How does a protein get a grip on a patch of small hydrophobic side chains with charged residues around it? It has to cover the nonpolar surface closely while giving those charges either a partner or access to water. That is the problem posed by our target, a YCII-related domain-containing protein from Variovorax, and our binder is a helical miniprotein of 80 residues. Every structure and binding effect described here is computed, with none measured in an experiment.

Here is the target: MPIALDCRYRPGGARDRLPIRAVHLDYMIANQARVLHGGPSLVDGELVGMYLLLATDDPAQADDFLAGEPYARAGLFAEVRRTLFTGYLPEPREGFLQELRREASRAVAAPD

And here is the starting binder: SNENLEELYKLLYLVLGGAAAEISEELADEIKKIYEEALSSGKSHEEAFNILYERFKDNPELKDYLKLAMSVAEQAKKNQ

In silico complex, binder last:
């Protein structure tokens, strides 16, 4: 169950990342195995942050990743939200969502 | 914070060194020597980077990066 990191730049942070982007990319290359999915976050076509799904459910490993990450080290993020992520799509196994759908239907039909 | 600004200058130095290494090993070694000697004498990462800026600001292969780096660092300092 991966930890999701939703990192949002402080005012000016998107601009301030540019001269350190090369070492940020070096960090991402060296640590690729620690990341299931990731990329820039945009709102209305404007870069607002970085979103990562880490290959860990351990908060200490998430904190270790951020402690070495150059944008975080430079204080470019105003906020970092950490959440556990459970992937329902793509389905982890055939019929997974259909079974959850049946459970939901049964729960509505059962009297309290 | 002041710790975040010091980290920014350190990261700017690391990028400068990488850019210099693509130009020549001798340039990269010079940049590293200047920076490390500044730190060894008790200077901050900001002071050490400013020495590199003053030395290389007119170098045609480094000046554009140094101008951007200094502009970003000064803006970050104002936002502190």
């Amino acid at each position: 169950m991966p930890i999701a990191l939703d990192c949002r730049y402080r005012p000016g942070g998107a601009r301030d990342r540019l001269p350190i982007r090369a070492v940020h990319l070096d960090y991402m290359i060296a640590n690729q195995a620690r990341v299931l999915h990731g990329g820039p976050s945009l709102v209305d076509g404007e870069l607002v942050g970085m979103y990562l799904l880490l290959a860990t459910d351990d908060p200490a490993q998430a904190d270790d990743f951020l402690a070495g990450e150059p944008y975080a080290r430079a204080g470019l993020f105003a906020e970092v939200r950490r959440t556990l992520f459970t992937g329902y799509l793509p389905e982890p196994r055939e019929g997974f969502l259909q079974e959850l759908r049946r459970e939901a239907s049964r729960a509505v039909a059962a009297p309290d | 914070s002041n710790e975040n600004l010091e980290e920014l200058y350190k990261l700017l130095y690391l990028v400068l060194g990488g850019a210099a290494a693509e130009i020549s090993e001798e340039l990269a070694d010079e940049i590293k020597k200047i920076y490390e000697e500044a730190l060894s004498s008790g200077k901050s990462h900001e002071e050490a980077f400013n020495i590199l800026y003053e030395r290389f600001k007119d170098n045609p292969e480094l000046k554009d990066y140094l101008k951007l780096a200094m502009s970003v660092a000064e803006q970050a300092k104002k936002n502190q």

The binder's first helix lies against target Ile20 and Val23 and the stretch from Pro70 to Gly75. Its fourth helix meets target Arg15, Asp16 and Pro19. In each round we make a mutation in the binder and compare the result with the current lead, the best design so far.

We begin with Val15→Ile in the first helix, where valine rests against target Ile20, Ala22 and Val23. The variant ranks lower. It has no reliably modelled pose, so we can only suspect that the extra carbon crowds this spot.

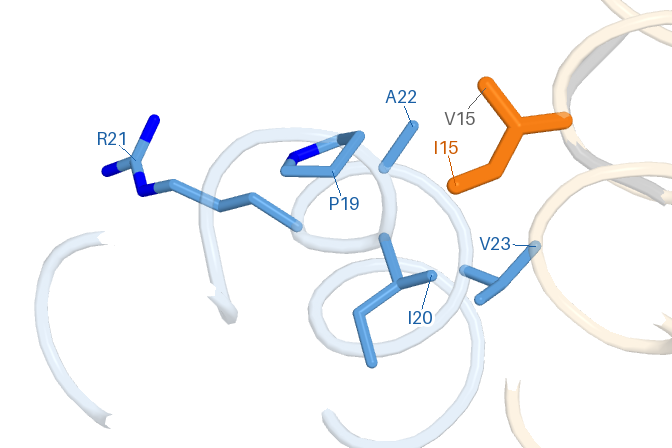
Val15→Ile near target Ile20, Ala22 and Val23, with the old side chain in gray, the new one in orange and target residues in blue. In every panel, a dashed line is a polar contact in that particular model; the discussion ignores those that don't recur across predictions.

Round two is Asn4→Asp, near the start of that helix, where asparagine contacts target Ala74 and Gly75. The mutation is predicted to be deleterious, and the binder's placement becomes uncertain. The shape hardly changes, so the cost may lie in trading a neutral hydrogen-bond donor for a charge.

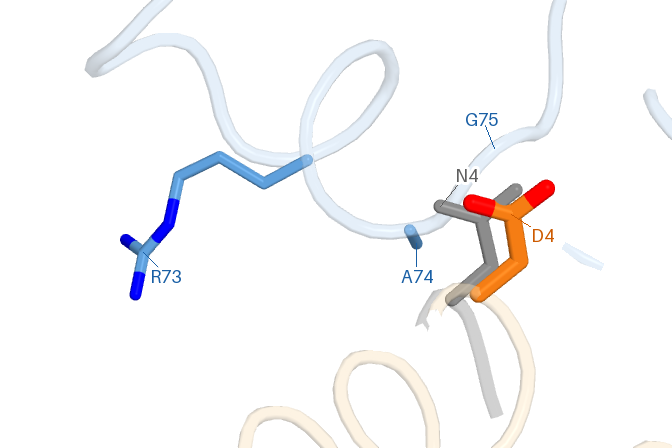
Asn4→Asp beside target Arg73, Ala74 and Gly75.

Next comes Leu14→Lys, at a first-helix residue that only grazes target Val23. We expect a weaker binder. No dependable pose emerges, but a positive charge may be unwelcome near that valine and target Arg73.

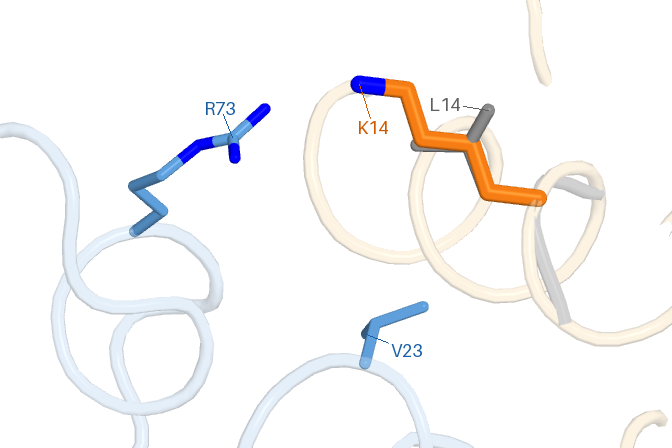
Leu14→Lys with target Val23 and Arg73.

Val15→Glu takes us back to the valine against target Ile20, Ala22 and Val23. This ranks lower than the current lead, with no clear docking arrangement. Glutamate is both longer and charged, and either property could suit this nonpolar surface poorly.

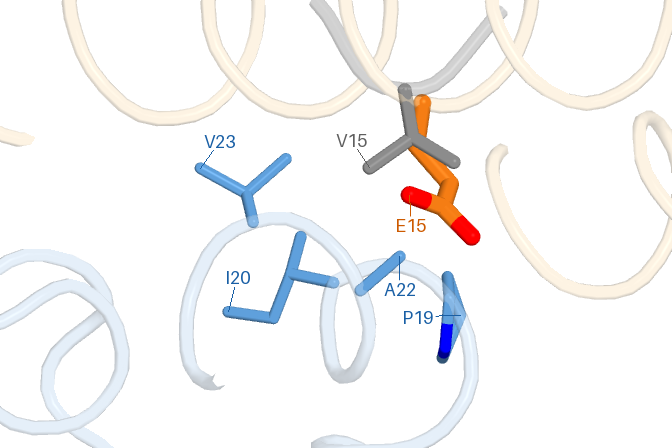
Val15→Glu facing target Pro19, Ile20, Ala22 and Val23.

With Asn4→Phe, an aromatic ring replaces the amide beside target Ala74 and Gly75. The modelled interface deteriorates. We cannot place the ring with confidence, though those small residues probably offer it no pocket.

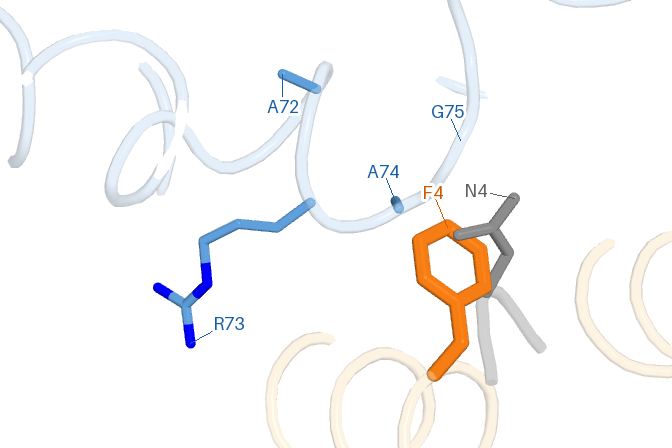
Asn4→Phe along target Ala72 through Gly75.

Asn4→Leu offers the same target pair, Ala74 and Gly75, a hydrophobic side chain closer to asparagine in size. Its predicted effect is deleterious, and the pose is again unresolved. Taken together, the replacements suggest that this position prefers a compact, neutral, polar group. The starting design remains the current lead.

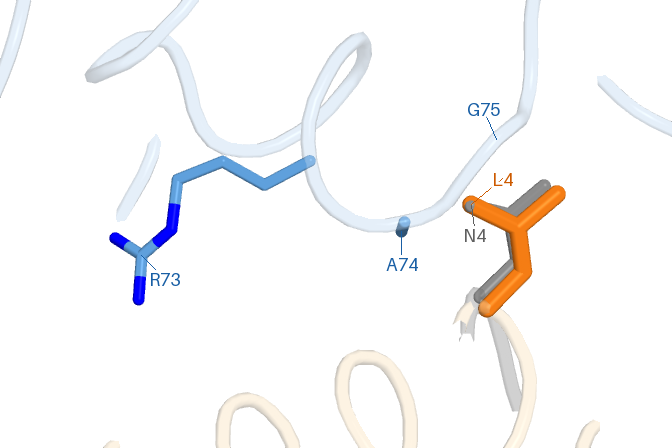
Asn4→Leu next to target Arg73, Ala74 and Gly75.

In round seven we move to the fourth helix for Gln75→Arg, where glutamine just brushes target Arg15. The variant ranks far higher and becomes the current lead. The new arginine lies against target Arg15 and forms a salt bridge with target Asp16, while binder Asn4 gains a hydrogen bond to the backbone of target Arg73. Two positive charges are now close together, but arginines can stack their flat ends, and the neighboring carboxylate plausibly offsets the repulsion.

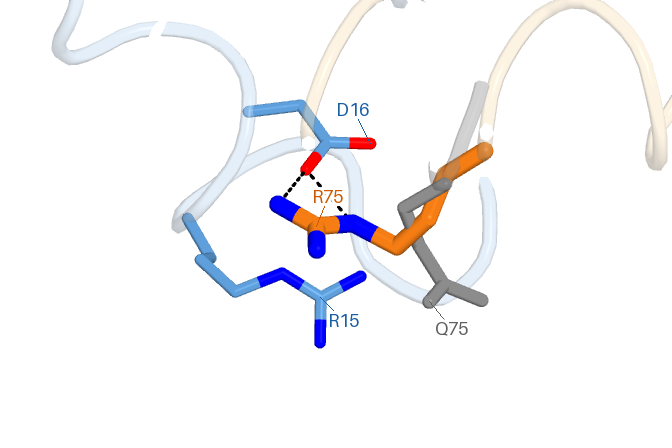
Gln75→Arg with target Arg15 and Asp16.

Arg75→Trp exchanges that partner of target Arg15 and Asp16 for a broad aromatic ring. The result is expected to be a much weaker binder, and it has no trustworthy pose. Tryptophan can stack on arginine in principle, but it cannot supply the salt bridge, which may be the main loss.

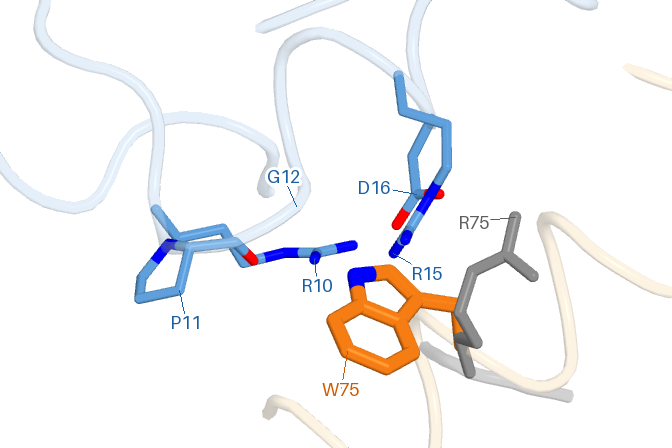
Arg75→Trp near target Arg10, Arg15 and Asp16.

Now consider Leu11→Ala. This first-helix leucine sits among target Ile20, Val23, Pro70 and Arg73. The modelled interface deteriorates sharply. The binder shifts, and the alanine ends up against target Pro19. Leucine seems to fix the pose by spanning separate stretches of the target, which a methyl group is too short to do.

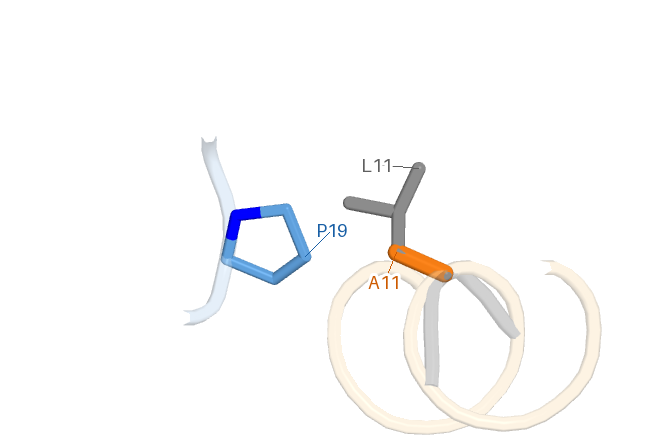
Leu11→Ala shown with target Pro19.

Its neighbor changes in Leu12→Ile, where leucine presses on target Pro19 and Ile20. This is predicted to be beneficial, and we carry it forward alongside Arg75. Isoleucine only skims those residues, while binder Val15 picks up packing against target Ala22, a contact also seen in the starting design. Perhaps the different branching lets the helix settle better, but the contacts do not clearly explain the gain.

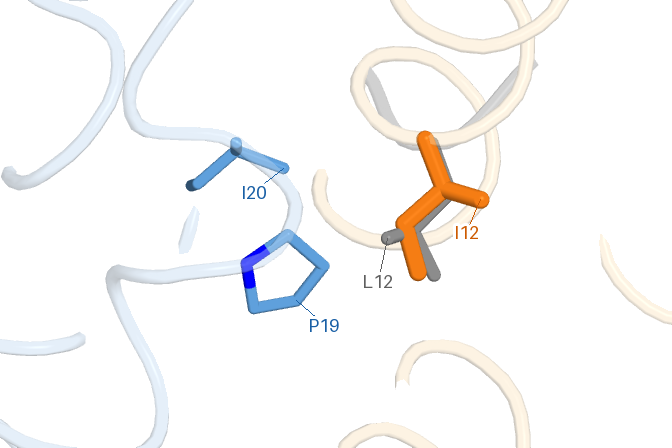
Leu12→Ile beside target Pro19 and Ile20.

Round eleven is Val15→Ala, shortening the side chain that meets target Ile20, Ala22 and Val23. The modelled interface improves, and the mutation joins the current lead. Alanine lightly touches target Pro19 and Val23, and binder Leu11 trades its contact with target Val23 for one with Ala74. Since isoleucine and glutamate both ranked lower, albeit in the starting design, the likely lesson is that room here is limited.

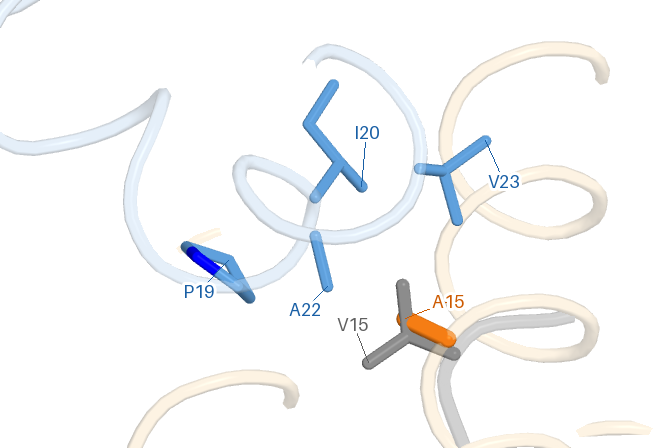
Val15→Ala opposite target Pro19, Ile20, Ala22 and Val23.

On the fourth helix, Tyr65→Leu replaces a tyrosine that both leans on target Pro19 and hydrogen-bonds to its backbone. The variant ranks far lower. Leucine finds no consistent contact, the binder moves, and its Arg75 stops packing against target Arg15. Binder Lys10 also leaves the like charge of target Arg73, evidently too little compensation. The tyrosine appears to help position the whole binder.

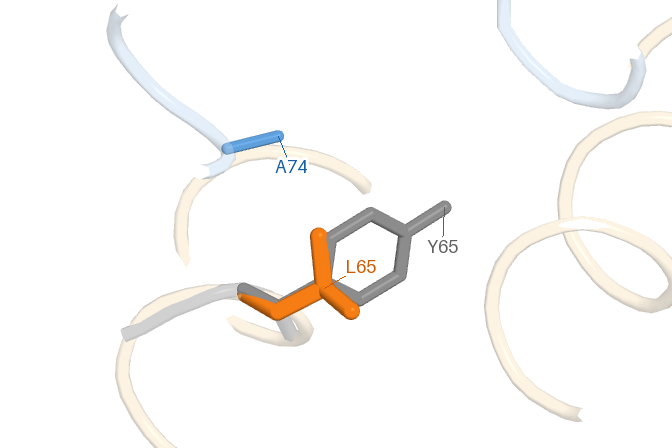
Tyr65→Leu shown with target Ala74.

Arg75→Lys keeps the positive charge on the residue that lies against target Arg15 and pairs with Asp16. The prediction is strongly deleterious. Lysine still contacts target Arg15, with their like charges close, but the salt bridge is gone. Charge alone is apparently insufficient, and arginine's reach and hydrogen-bonding geometry probably matter.

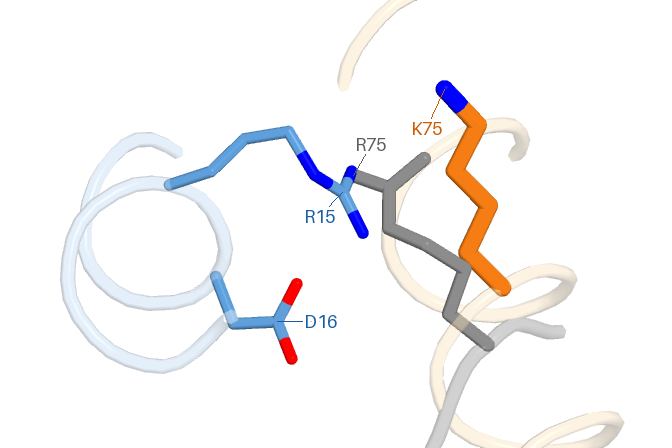
Arg75→Lys beside target Arg15 and Asp16.

In the first helix, Leu8→Thr alters a residue nestled against target Ile20 and Ala74. This variant is expected to be a weaker binder. Threonine retains only a faint touch on target Ala74, so the shorter, more polar side chain likely leaves hydrophobic surface uncovered.

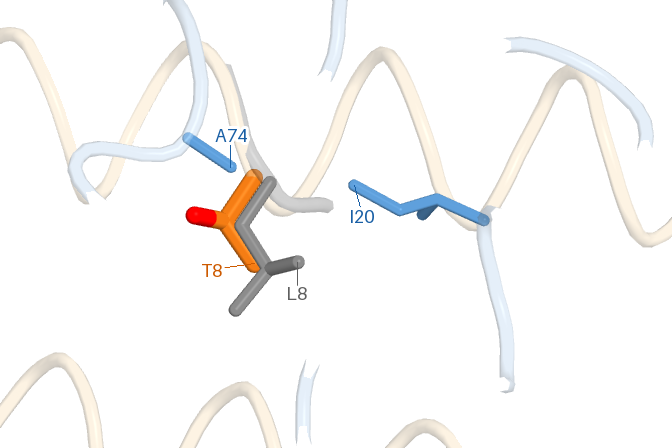
Leu8→Thr with target Ile20 and Ala74.

Tyr65→Val puts a small branched residue in place of the ring and hydroxyl that engage target Pro19. The modelled interface deteriorates greatly. Valine, like leucine before it, makes no lasting contact with the target. Both remove the packing and the hydrogen bond together, so we cannot say which matters more.

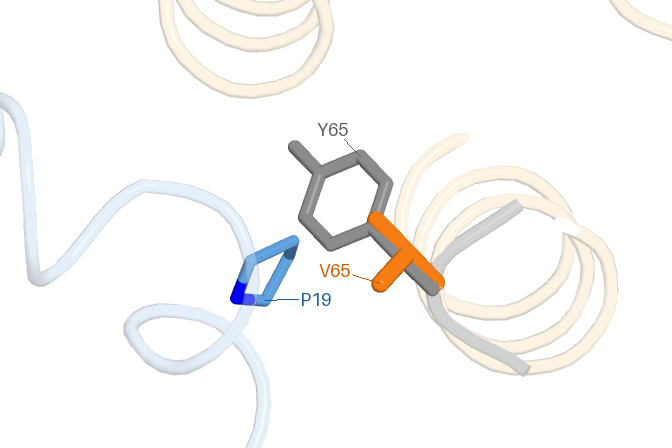
Tyr65→Val near target Pro19.

With Leu14→Met, we revisit the leucine that barely reaches target Val23. The change is predicted to be neutral, and the current lead keeps its leucine. Methionine does pack against that valine, but the position may be too peripheral for the added contact to count.

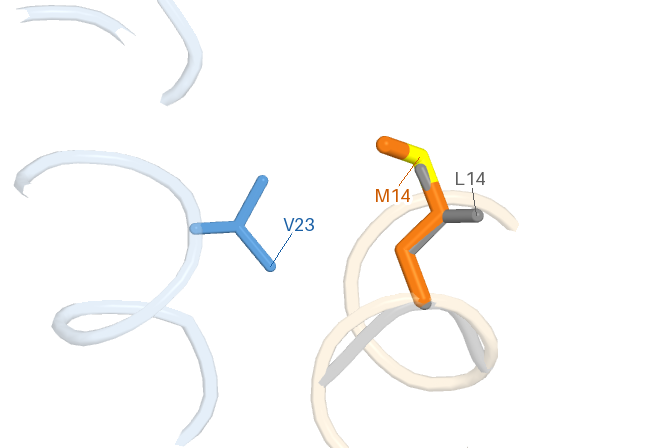
Leu14→Met next to target Val23.

Round seventeen is Val72→Arg, at a fourth-helix valine seated on target Asp16 and Pro19. It ranks far lower, and no convincing pose is found. Although an aspartate is nearby, arginine is probably too large for this space, and it would add positive charge near binder Arg75 and target Arg15.

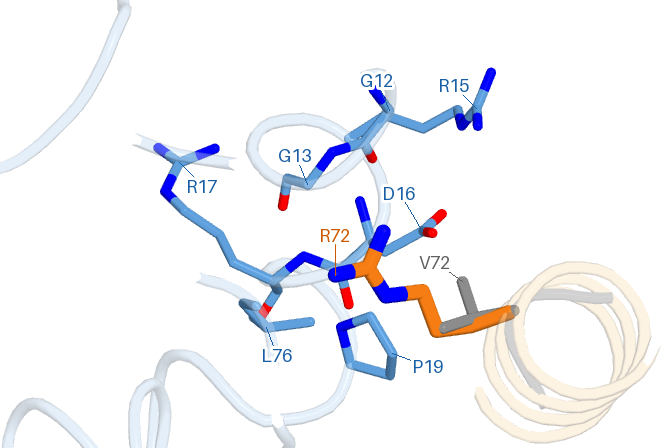
Val72→Arg among target Arg15, Asp16, Arg17 and Pro19.

The best design overall is therefore Leu12→Ile + Val15→Ala + Gln75→Arg. It ranks far higher than the start, and its interface is predicted with confidence.

Here is its sequence: SNENLEELYKLIYLALGGAAAEISEELADEIKKIYEEALSSGKSHEEAFNILYERFKDNPELKDYLKLAMSVAERAKKNQ

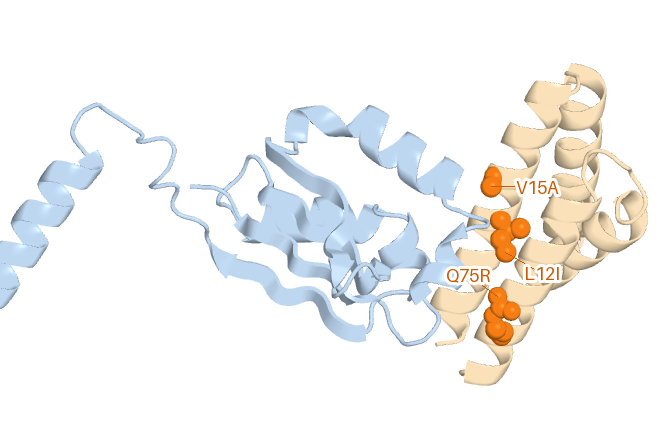
The whole complex, with the target in pale blue, the binder in pale orange and the side chains of Leu12→Ile + Val15→Ala + Gln75→Arg as orange spheres.

So what does this target want? On the binder's first helix, the predictions favor leucines at positions 8 and 11 to cover the patch around target Ile20 and Ala74, with isoleucine at 12 and a small alanine at 15 making only light contact. They prefer asparagine at 4 and accept leucine or methionine at 14. Binder Glu7 forms a salt bridge with target Arg73, though no round tests its worth.

On the fourth helix, they favor Tyr65 for its ring and its hydrogen bond at target Pro19, which also touches the binder's compact Val72 and untested Leu68. At position 75 they favor arginine specifically, lying against target Arg15 while pairing with Asp16.

They argue against shortening binder residues 8, 11 or 65, adding bulk or negative charge at 4 or 15, and placing a long, positively charged side chain at 14 or 72. The preferred binder covers the hydrophobic center without crowding it and puts its charge where a salt bridge can actually form.